The binder covers a mostly helical face of acyl carrier protein from Enterobacteriaceae, where a strip of valines runs between acidic side chains and a pair of lysines. The binder is an antibody Fv with a heavy chain (HC) and a light chain (LC).

Target: MSVDDVKKSVFEILSEAKDIEISAINDDLLIEQLELDSLDLVEVVVMAKKKFGVTIVAEDFKDCVTVGHLCDIISKKKV

Starting design: VH: EVQLVESGGGLMRPGGSLKLSCAASGFTISEYLMSWVRQTPEKRLEWVAYIFRRGDLTYYADTEKGRFTISRDNAKNTLYLQLSSLKIEDTAMYYCVRDGFFDDDEYYWGQGTSVTVSS VL: DIKMTQSPSSMYASLGERVTFTCKASQDIKNYVSWFQQRPGKSPKTLIYRTSNLADGVPSRFSGSGSGQDYSLTISSLEYEDMGVYFCLQGYQIPATFGGGTKLELK

Here is the predicted structure of the unmutated complex.
């Protein structure tokens, strides 16, 4: 699984959830600035499991600061 | 007040198809995680399918093996479960659920609709 | 998938008794546990969410506790209307999974 494939999927979810253009999303964007709720986060969890076979849990988001960090967590998770 | 009313259950033969409906009131279903849960004749509860606020995102139990489709009609505030290629082991009470996964909120259950598959 | 184990499968208790149900998860589920009551012939009803939060309209004789892999639901003083089956559910990891249930019968 490539980091670019993960980024594409994450950016699409965030774009739709917060009604922002994909071009406005980048690795440095702070997670807290997006004001994601628990249901937004569960969509990321399900996407990660369906597309990449990885299991993400609530504790994984506790340490996320940026969108780039979130994508790295998913890319590094073992199946 | 949150209410969920299922319908569409019935007696079917193996290989048949059936579409279950769940009319929701007191909330907008497109703003929540919705799911179907079934209860077997042995009274075990089994999760079946999720549909997320992003309605093109769904997740299914491995046991259905691509035979079921969850969907919704936002204009009617109604959730659906299409059952296809029915098996005897699909016999259950099917519940529509406003799902509380990850939330600091409770689960809300419908009244259920019964599906019986027998030859 | 996370396995939720409830035992025993049934128990008997007298009116006014303190009754405790237990549920064990196959891994730490960080308090993402809900408890449901199913009265005979009825659909499940939520009693507790997130381990210890009482759902709307649930009597205060119900309480929940636990951490890690081990969780409990307690009825402080059993009433006749409390007969039924009690289920736990983990909401930590998709897919959510249920315990097998414990049936409560009156002595």
């Amino acid at each position: 699984m490539s980091v670019d494939d993960v980024k594409k999927s994450v950016f699409e979810i965030l774009s739709e959830a917060k009604d922002i253009e994909i071009s406005a999303i980048n690795d440095d964007l702070l997670i807290e600035q997006l004001e994601l709720d628990s249901l937004d986060l569960v969509e990321v969890v399900v996407m990660a499991k369906k597309k990449f076979g990885v299991t993400i849990v609530a504790e994984d988001f506790k340490d996320c600061v940026t969108v780039g960090h979130l994508c790295d967590i998913i890319s590094k998770k073992k199946v | 007040e949150v209410q969920l009313v299922e319908s569409g259950g019935g007696l079917m033969r193996p290989g048949g198809s059936l579409k279950l409906s769940c009319a929701a009131s007191g909330f907008t279903i497109s703003e929540y995680l919705m799911s179907w849960v079934r209860q077997t004749p042995e009274k075990r509860l089994e999760w079946v399918a999720y549909i997320f606020r992003r309605g093109d995102l769904t997740y299914y139990a491995d046991t259905e093996k691509g035979r079921f489709t969850i969907s919704r009609d936002n204009a009617k505030n109604t959730l659906y479960l299409q059952l296809s290629s029915l098996k005897i082991e699909d016999t259950a009470m099917y519940y529509c659920v406003r799902d509380g996964f990850f939330d600091d909120d409770e689960y809300y259950w419908g009244q259920g609709t019964s599906v019986t598959v027998s030859s | 998938d996370i396995k939720m184990t409830q035992s025993p499968s049934s128990m008997y208790a007298s009116l006014g008794e303190r009754v405790t149900f237990t549920c064990k998860a196959s891994q730490d589920i960080k308090n993402y546990v809900s408890w449901f009551q199913q009265r005979p012939g009825k659909s499940p009803k939520t009693l507790i969410y997130r381990t210890s939060n009482l759902a709307d309209g649930v009597p205060s004789r119900f309480s929940g506790s636990g951490s890690g892999q081990d969780y409990s639901l307690t009825i402080s003083s059993l009433e006749y209307e409390d007969m039924g089956v009690y289920f736990c559910l983990q909401g930590y990891q998709i897919p959510a999974t249920f315990g097998g249930g414990t049936k409560l019968e009156l002595k």

Numbering is sequential along each chain shown, and residues without an HC or LC label belong to the target. All structures and effects described here are computed predictions, not measurements. Each variant is built on and compared with the template, the best design so far.

At the start, HC CDR-H2 lies along the stretch from D37 to K50 and reaches across to E16. HC F101 and HC F102 in CDR-H3 rest on V42, while the LC loops cover K49 and the region from T55 to E59.

LC K30R ranks about the same as the starting design. The lysine in CDR-L1 rests against E59, and arginine keeps that contact and adds a salt bridge. An ion pair at the rim may gain little over the same charges in water. The template keeps lysine.

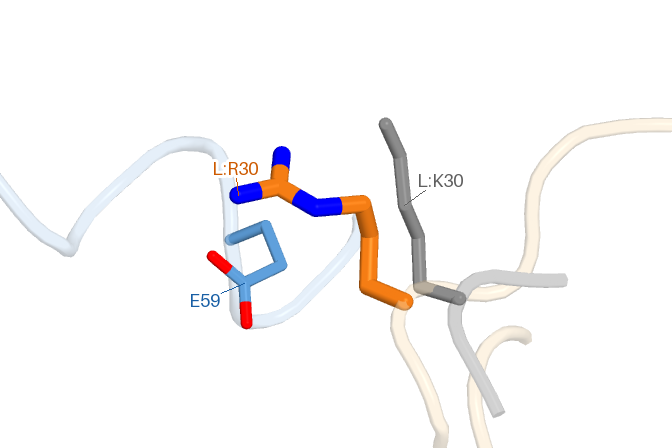
LC K30R beside target E59, with the old side chain gray, the new one orange and target residues blue. Each close-up shows one of several predicted models, with close polar atoms joined by dashes; the text follows the consensus of the predictions, so the two can differ.

HC F102L with LC K30S comes out behind in the prediction. In the template, HC F102 covers V42, V45 and A58, and LC K30 meets E59. Both side chains shrink, but the variant cannot be placed reliably on the target, so their separate effects are unknown. Neither is kept.

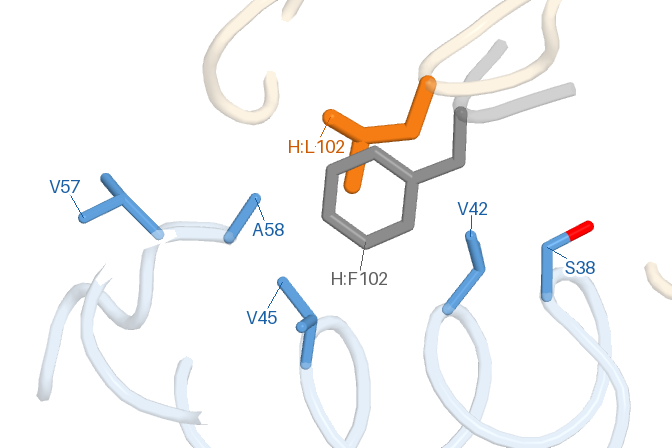
HC F102L with target S38, V42, V45, V57 and A58.

HC R53Y with LC P95E ranks far worse, and no dependable binding mode emerges. HC R53 forms salt bridges to D37 and D40, which tyrosine cannot replace, while LC P95 only grazes K49. Losing a positive charge and adding a negative one plausibly suits this acidic target poorly, though either mutation could be responsible.

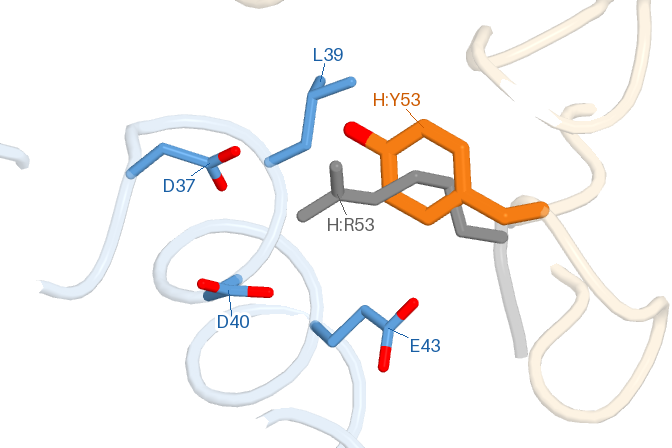
HC R53Y, laid onto the earlier design's pose, with target D37, L39, D40 and E43.

HC Y32F leaves the ranking essentially unchanged. Either ring at this CDR-H1 position only brushes L39, suggesting that the hydroxyl contributes little. HC Y59 loses its contact with K50 at no evident cost, and the starting design remains the template.

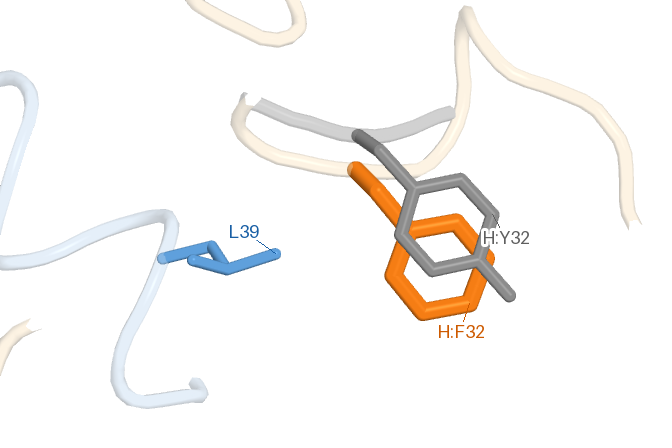
HC Y32F near target L39.

With HC F52T, the design is expected to be a stronger binder. The phenylalanine in CDR-H2 lies over V42, E43 and V46. Threonine still touches E43 and V46 and now hydrogen-bonds to E43, giving that carboxylate a polar partner. Around it, HC L33 meets V42, HC L57 reaches M47 and HC T58 gains a hydrogen bond to K50. The smaller residue seems to let its neighbors settle in, outweighing the lost salt bridge from HC R54 to E16 and the lost backbone hydrogen bond between LC I94 and K49. This variant becomes the template.

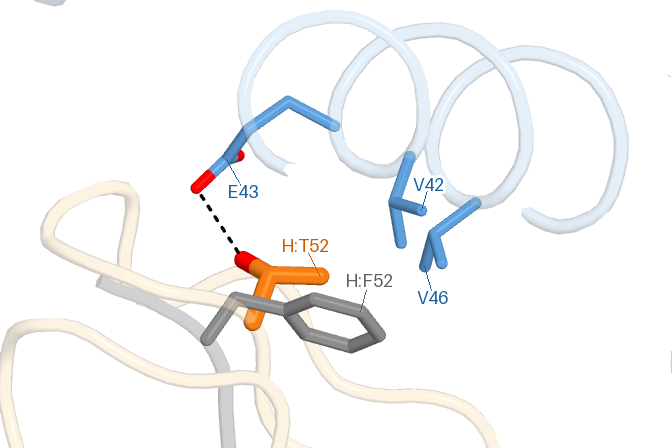
HC F52T with target V42, E43 and V46.

Combining HC G55P, HC L57Y, LC Y92W and LC I94R puts the design far behind, with its position on the target uncertain. In the template, HC G55 skims E43, HC L57 lies on E43 and M47, and LC Y92 contacts V57 and hydrogen-bonds to E59. LC I94 sits against V45, V46 and K49, an unpromising place for a positive charge. That mismatch or the larger rings could matter, but the mutations cannot be separated.

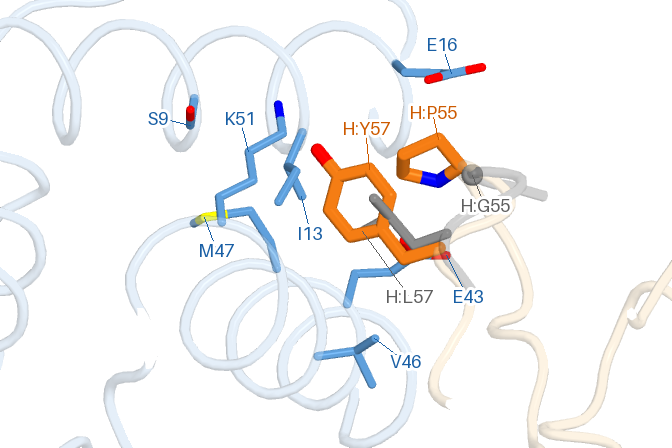
HC L57Y and HC G55P, laid onto the earlier design's pose, with target S9, I13, E16, E43, V46, M47 and K51.

HC R53K with HC F102L ranks better. Lysine keeps the salt bridge to D40, the contact with L39 and the backbone hydrogen bond to E43, but gives up D37. HC F102 spans L41, V42, A58 and F61, whereas leucine touches only V42. Meanwhile HC R54 regains its salt bridge to E16 and HC F101 settles on V42. Both mutated residues lose contacts, so the benefit may lie in how the loops sit. Both enter the template, and the earlier setback with HC F102L now looks dependent on its partner mutation or background.

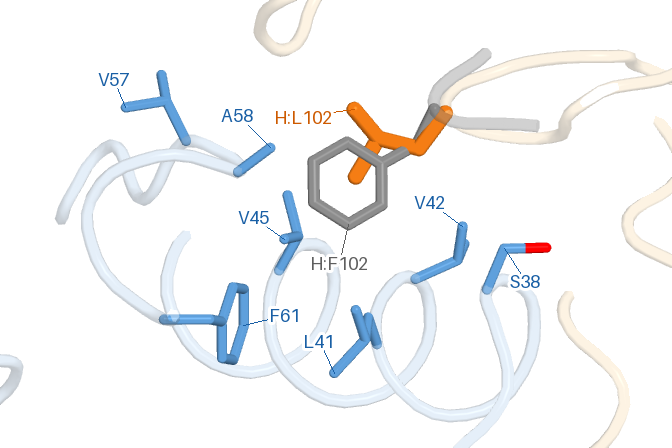
HC F102L with target S38, L41, V42, V45, V57, A58 and F61.

HC G55P alone comes out ahead in the prediction. Neither glycine nor proline holds a steady contact with the target here, but HC K53 now leans on E43 and HC D56 gains a backbone hydrogen bond to K50. Proline restricts the backbone and may hold CDR-H2 in a shape that fits. It is carried forward.

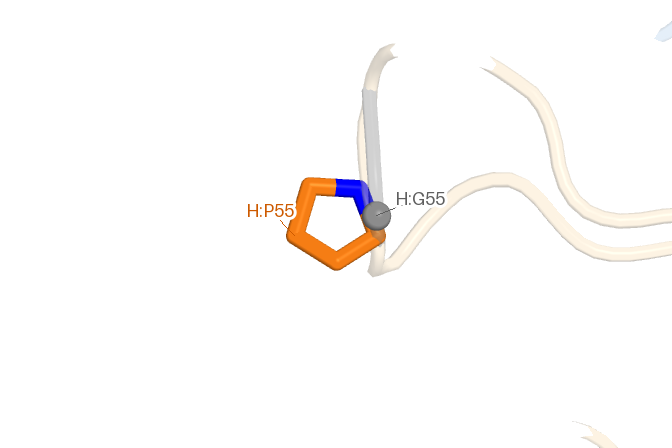
HC G55P, with no target residue close enough to be drawn.

HC E31P with HC T52Y ranks much worse and yields no trustworthy pose. HC E31 is only in glancing contact with L39, while HC T52 fits against E43 and V46. Tyrosine restores the bulk whose removal helped earlier, although proline could also distort CDR-H1. Both are dropped.

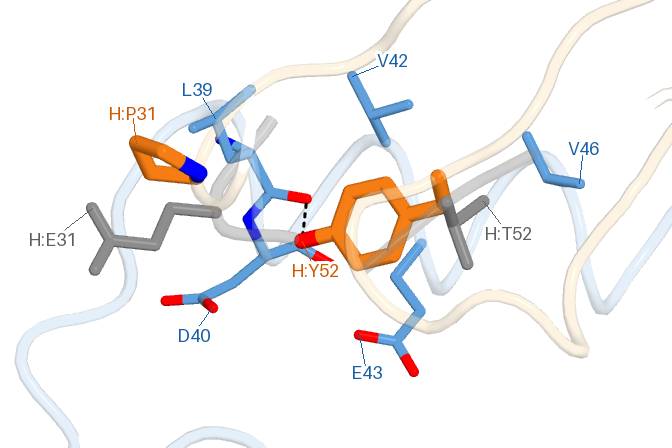
HC T52Y and HC E31P with target L39, D40, V42, E43 and V46.

HC L33F is predicted to be a far weaker binder. The leucine in CDR-H1 rests on V42, and with phenylalanine the complex has no well-defined arrangement. A rigid ring probably does not fit the space beside this valine, so leucine stays.

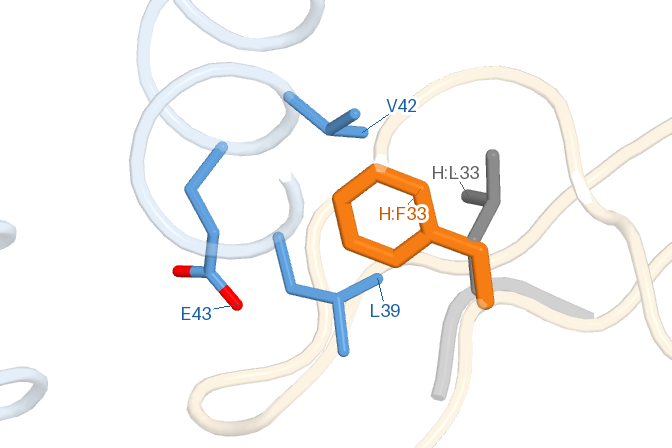
HC L33F, laid onto the earlier design's pose, with target L39, V42 and E43.

HC L33A with HC F101T also falls far behind, again without a reliable pose. HC L33 and HC F101 both cover V42, and the ring extends to V45. Shrinking them together likely strips hydrophobic cover from the valine strip, though the share of each is unknown.

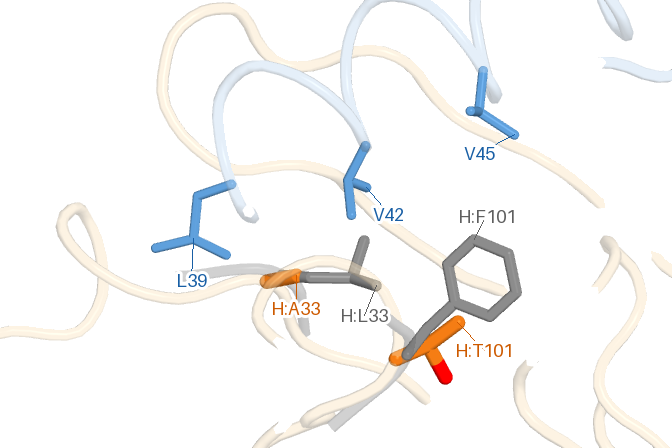
HC F101T and HC L33A, laid onto the earlier design's pose, with target L39, V42 and V45.

The variant carrying HC K53R, HC G100A, HC F101Y and LC A96S ranks better. Arginine again bridges both D37 and D40, where lysine reached only D40. Tyrosine covers V42 and V45 as phenylalanine did, and HC position 100 and LC position 96 have no steady target contact before or after. In CDR-H2, HC P55 now lies against I13 and E16. HC R54 trades its E16 salt bridge and its packing on I13 and E43 for a hydrogen bond to the E16 backbone. The restored D37 pairing is a plausible contributor, but no mutation is isolated. All four join the template.

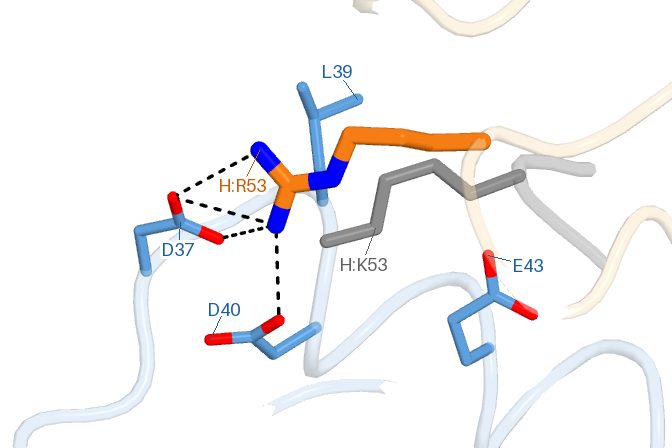
HC K53R with target D37, L39, D40 and E43.

HC L102W comes out behind in the prediction. Leucine touches only V42, while tryptophan spreads over V42, V45, V57, A58 and F61. The neighboring HC D103, however, loses its hydrogen bond to S38. The large ring may displace CDR-H3 enough to cancel the value of its broader coverage. Leucine is retained.

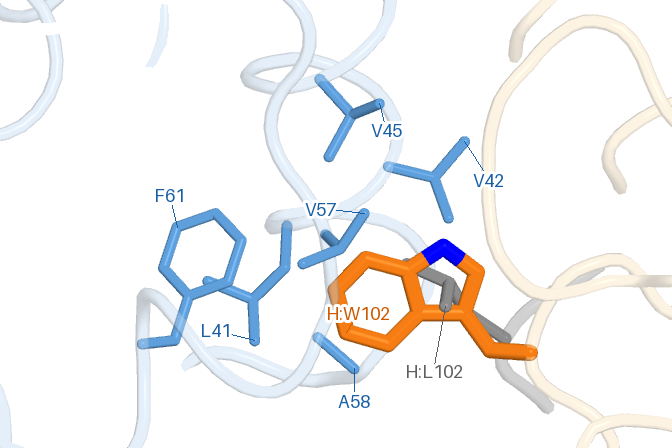
HC L102W with target L41, V42, V45, V57, A58 and F61.

HC L33S with HC P55E is expected to bind far more weakly. Serine scarcely reaches L39 and V42, and glutamate loses the proline's contacts with I13 and E16. HC Y50 moves onto V42 and V46, but the hydrogen bonds from HC R53 to E43 and from HC R54 to E16 disappear, as does the contact of LC K30 with E59. Poorer cover of V42 and a negative charge near E16 are both possible causes.

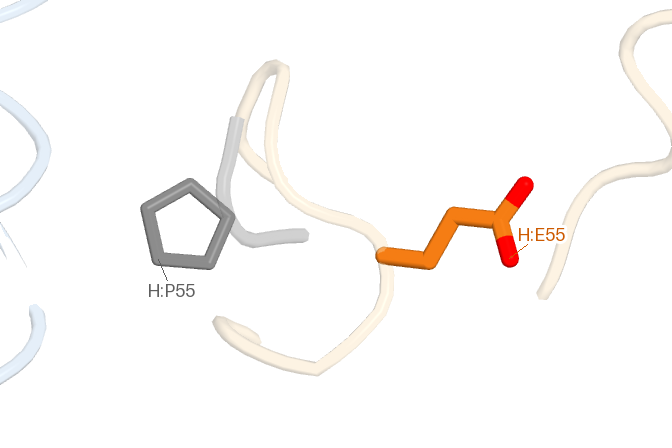
HC P55E, with the old binder laid onto the new pose and no target residue close enough to be drawn.

HC L57T ranks worse. Threonine keeps the leucine's contacts with V46 and M47 and adds a hydrogen bond to E43. HC R54 returns to its salt bridge with E16, while HC R53 loses its backbone hydrogen bond to E43 and HC P55 leaves I13. The new polar contact apparently does not repay the rearranged loop and the smaller hydrophobic side chain, so the template stands.

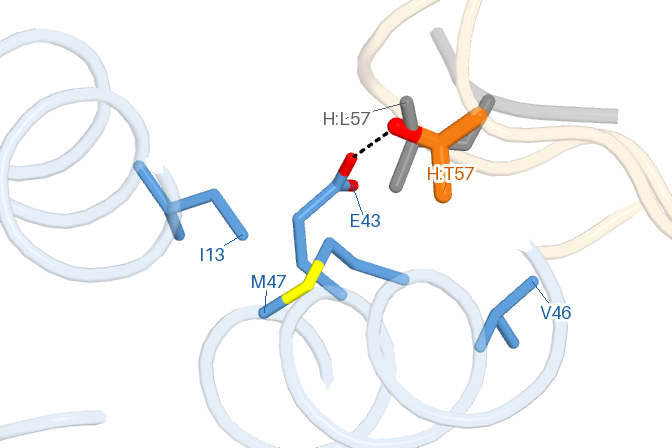
HC L57T with target I13, E43, V46 and M47.

With HC P55L, the predicted binding is weaker. Leucine touches I13 and E16 as proline does and adds E43, but HC L57 slips off V46. Since proline also beats glycine here, its value probably lies more in shaping the backbone than in contact area. Proline stays.

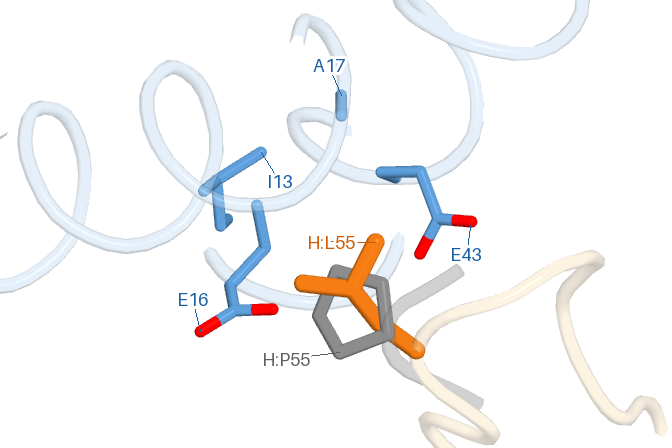
HC P55L with target I13, E16, A17 and E43.

Together, HC P55L, HC Y101D, LC Y92F and LC I94R rank far worse, and the fit to the target is unresolved. HC P55L is already unfavorable alone. The other mutations put charges where HC Y101 and LC I94 cover the valines and remove the hydroxyl from LC Y92, which lies on V57 and E59. Burying those charges is likely costly, though this variant cannot show it separately.

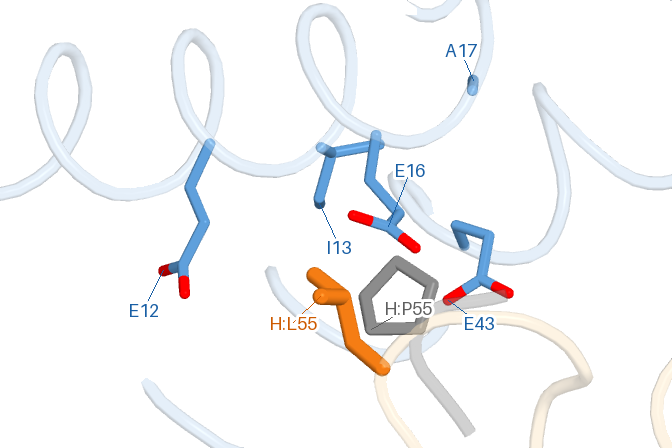
HC P55L with target E12, I13, E16, A17 and E43.

HC E31M, HC P55R, LC Y32G and LC Y92H come out far behind in the prediction. Methionine, like glutamate, only brushes L39, and arginine loses the proline's hold on I13 and E16. Glycine gives up A58, while histidine keeps just a faint contact with V57 and none with E59. HC T52 and HC R53 also lose their hydrogen bonds to E43. The interface seems to loosen on both chains, and none of these mutations is kept.

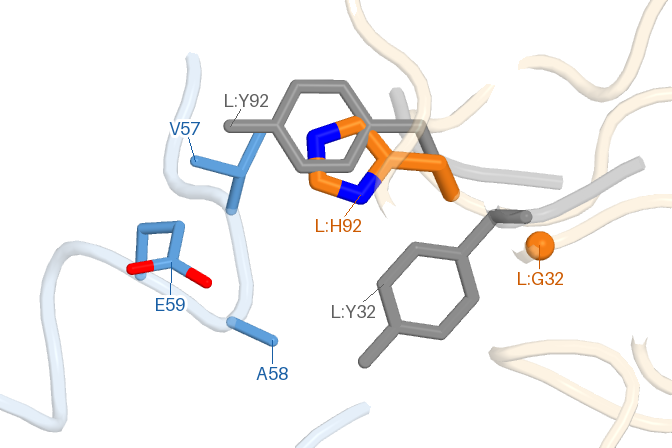
LC Y92H and LC Y32G with target V57, A58 and E59.

The best design is the last template, which ranks far better than the start and has a confidently predicted interface. It carries HC F52T, HC G55P, HC G100A, HC F101Y, HC F102L and LC A96S, with HC position 53 back at arginine.

Final design: VH: EVQLVESGGGLMRPGGSLKLSCAASGFTISEYLMSWVRQTPEKRLEWVAYITRRPDLTYYADTEKGRFTISRDNAKNTLYLQLSSLKIEDTAMYYCVRDAYLDDDEYYWGQGTSVTVSS VL: DIKMTQSPSSMYASLGERVTFTCKASQDIKNYVSWFQQRPGKSPKTLIYRTSNLADGVPSRFSGSGSGQDYSLTISSLEYEDMGVYFCLQGYQIPSTFGGGTKLELK

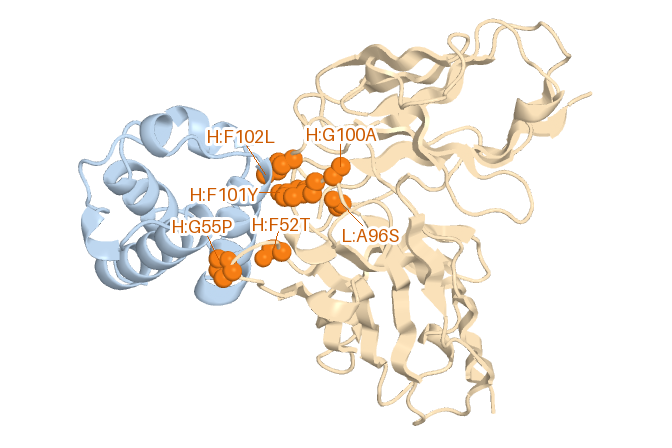
The whole final complex, with the target pale blue, the binder pale orange and the side chains that differ from the start as orange spheres.

On this target, the predictions favor well-fitted hydrophobic cover for V42, V45, V46 and M47. Leucines at HC 33, 57 and 102 supply it, along with an aromatic ring at HC 101 and isoleucine at LC 94. The acidic residues beside that strip suit a positive charge at HC 53, facing D37 and D40, and a small hydrogen-bonding threonine at HC 52, facing E43. Proline at HC 55 is preferred next to I13 and E16. At the edges, the final model retains hydrogen bonds from HC D103 to S38 and from HC T58 to K50, and the tyrosines at LC 32 and 92 cover V57 to E59.

The predictions argue against phenylalanine at HC 33 or 52, tryptophan at HC 102, threonine at HC 57 and replacing the proline at HC 55. Charges over the valines and smaller residues at HC 33 also look unfavorable, though they appear only alongside other mutations. An added salt bridge or a broader contact does not by itself improve predicted binding, and seems worth having only if the neighboring loop residues keep their hold.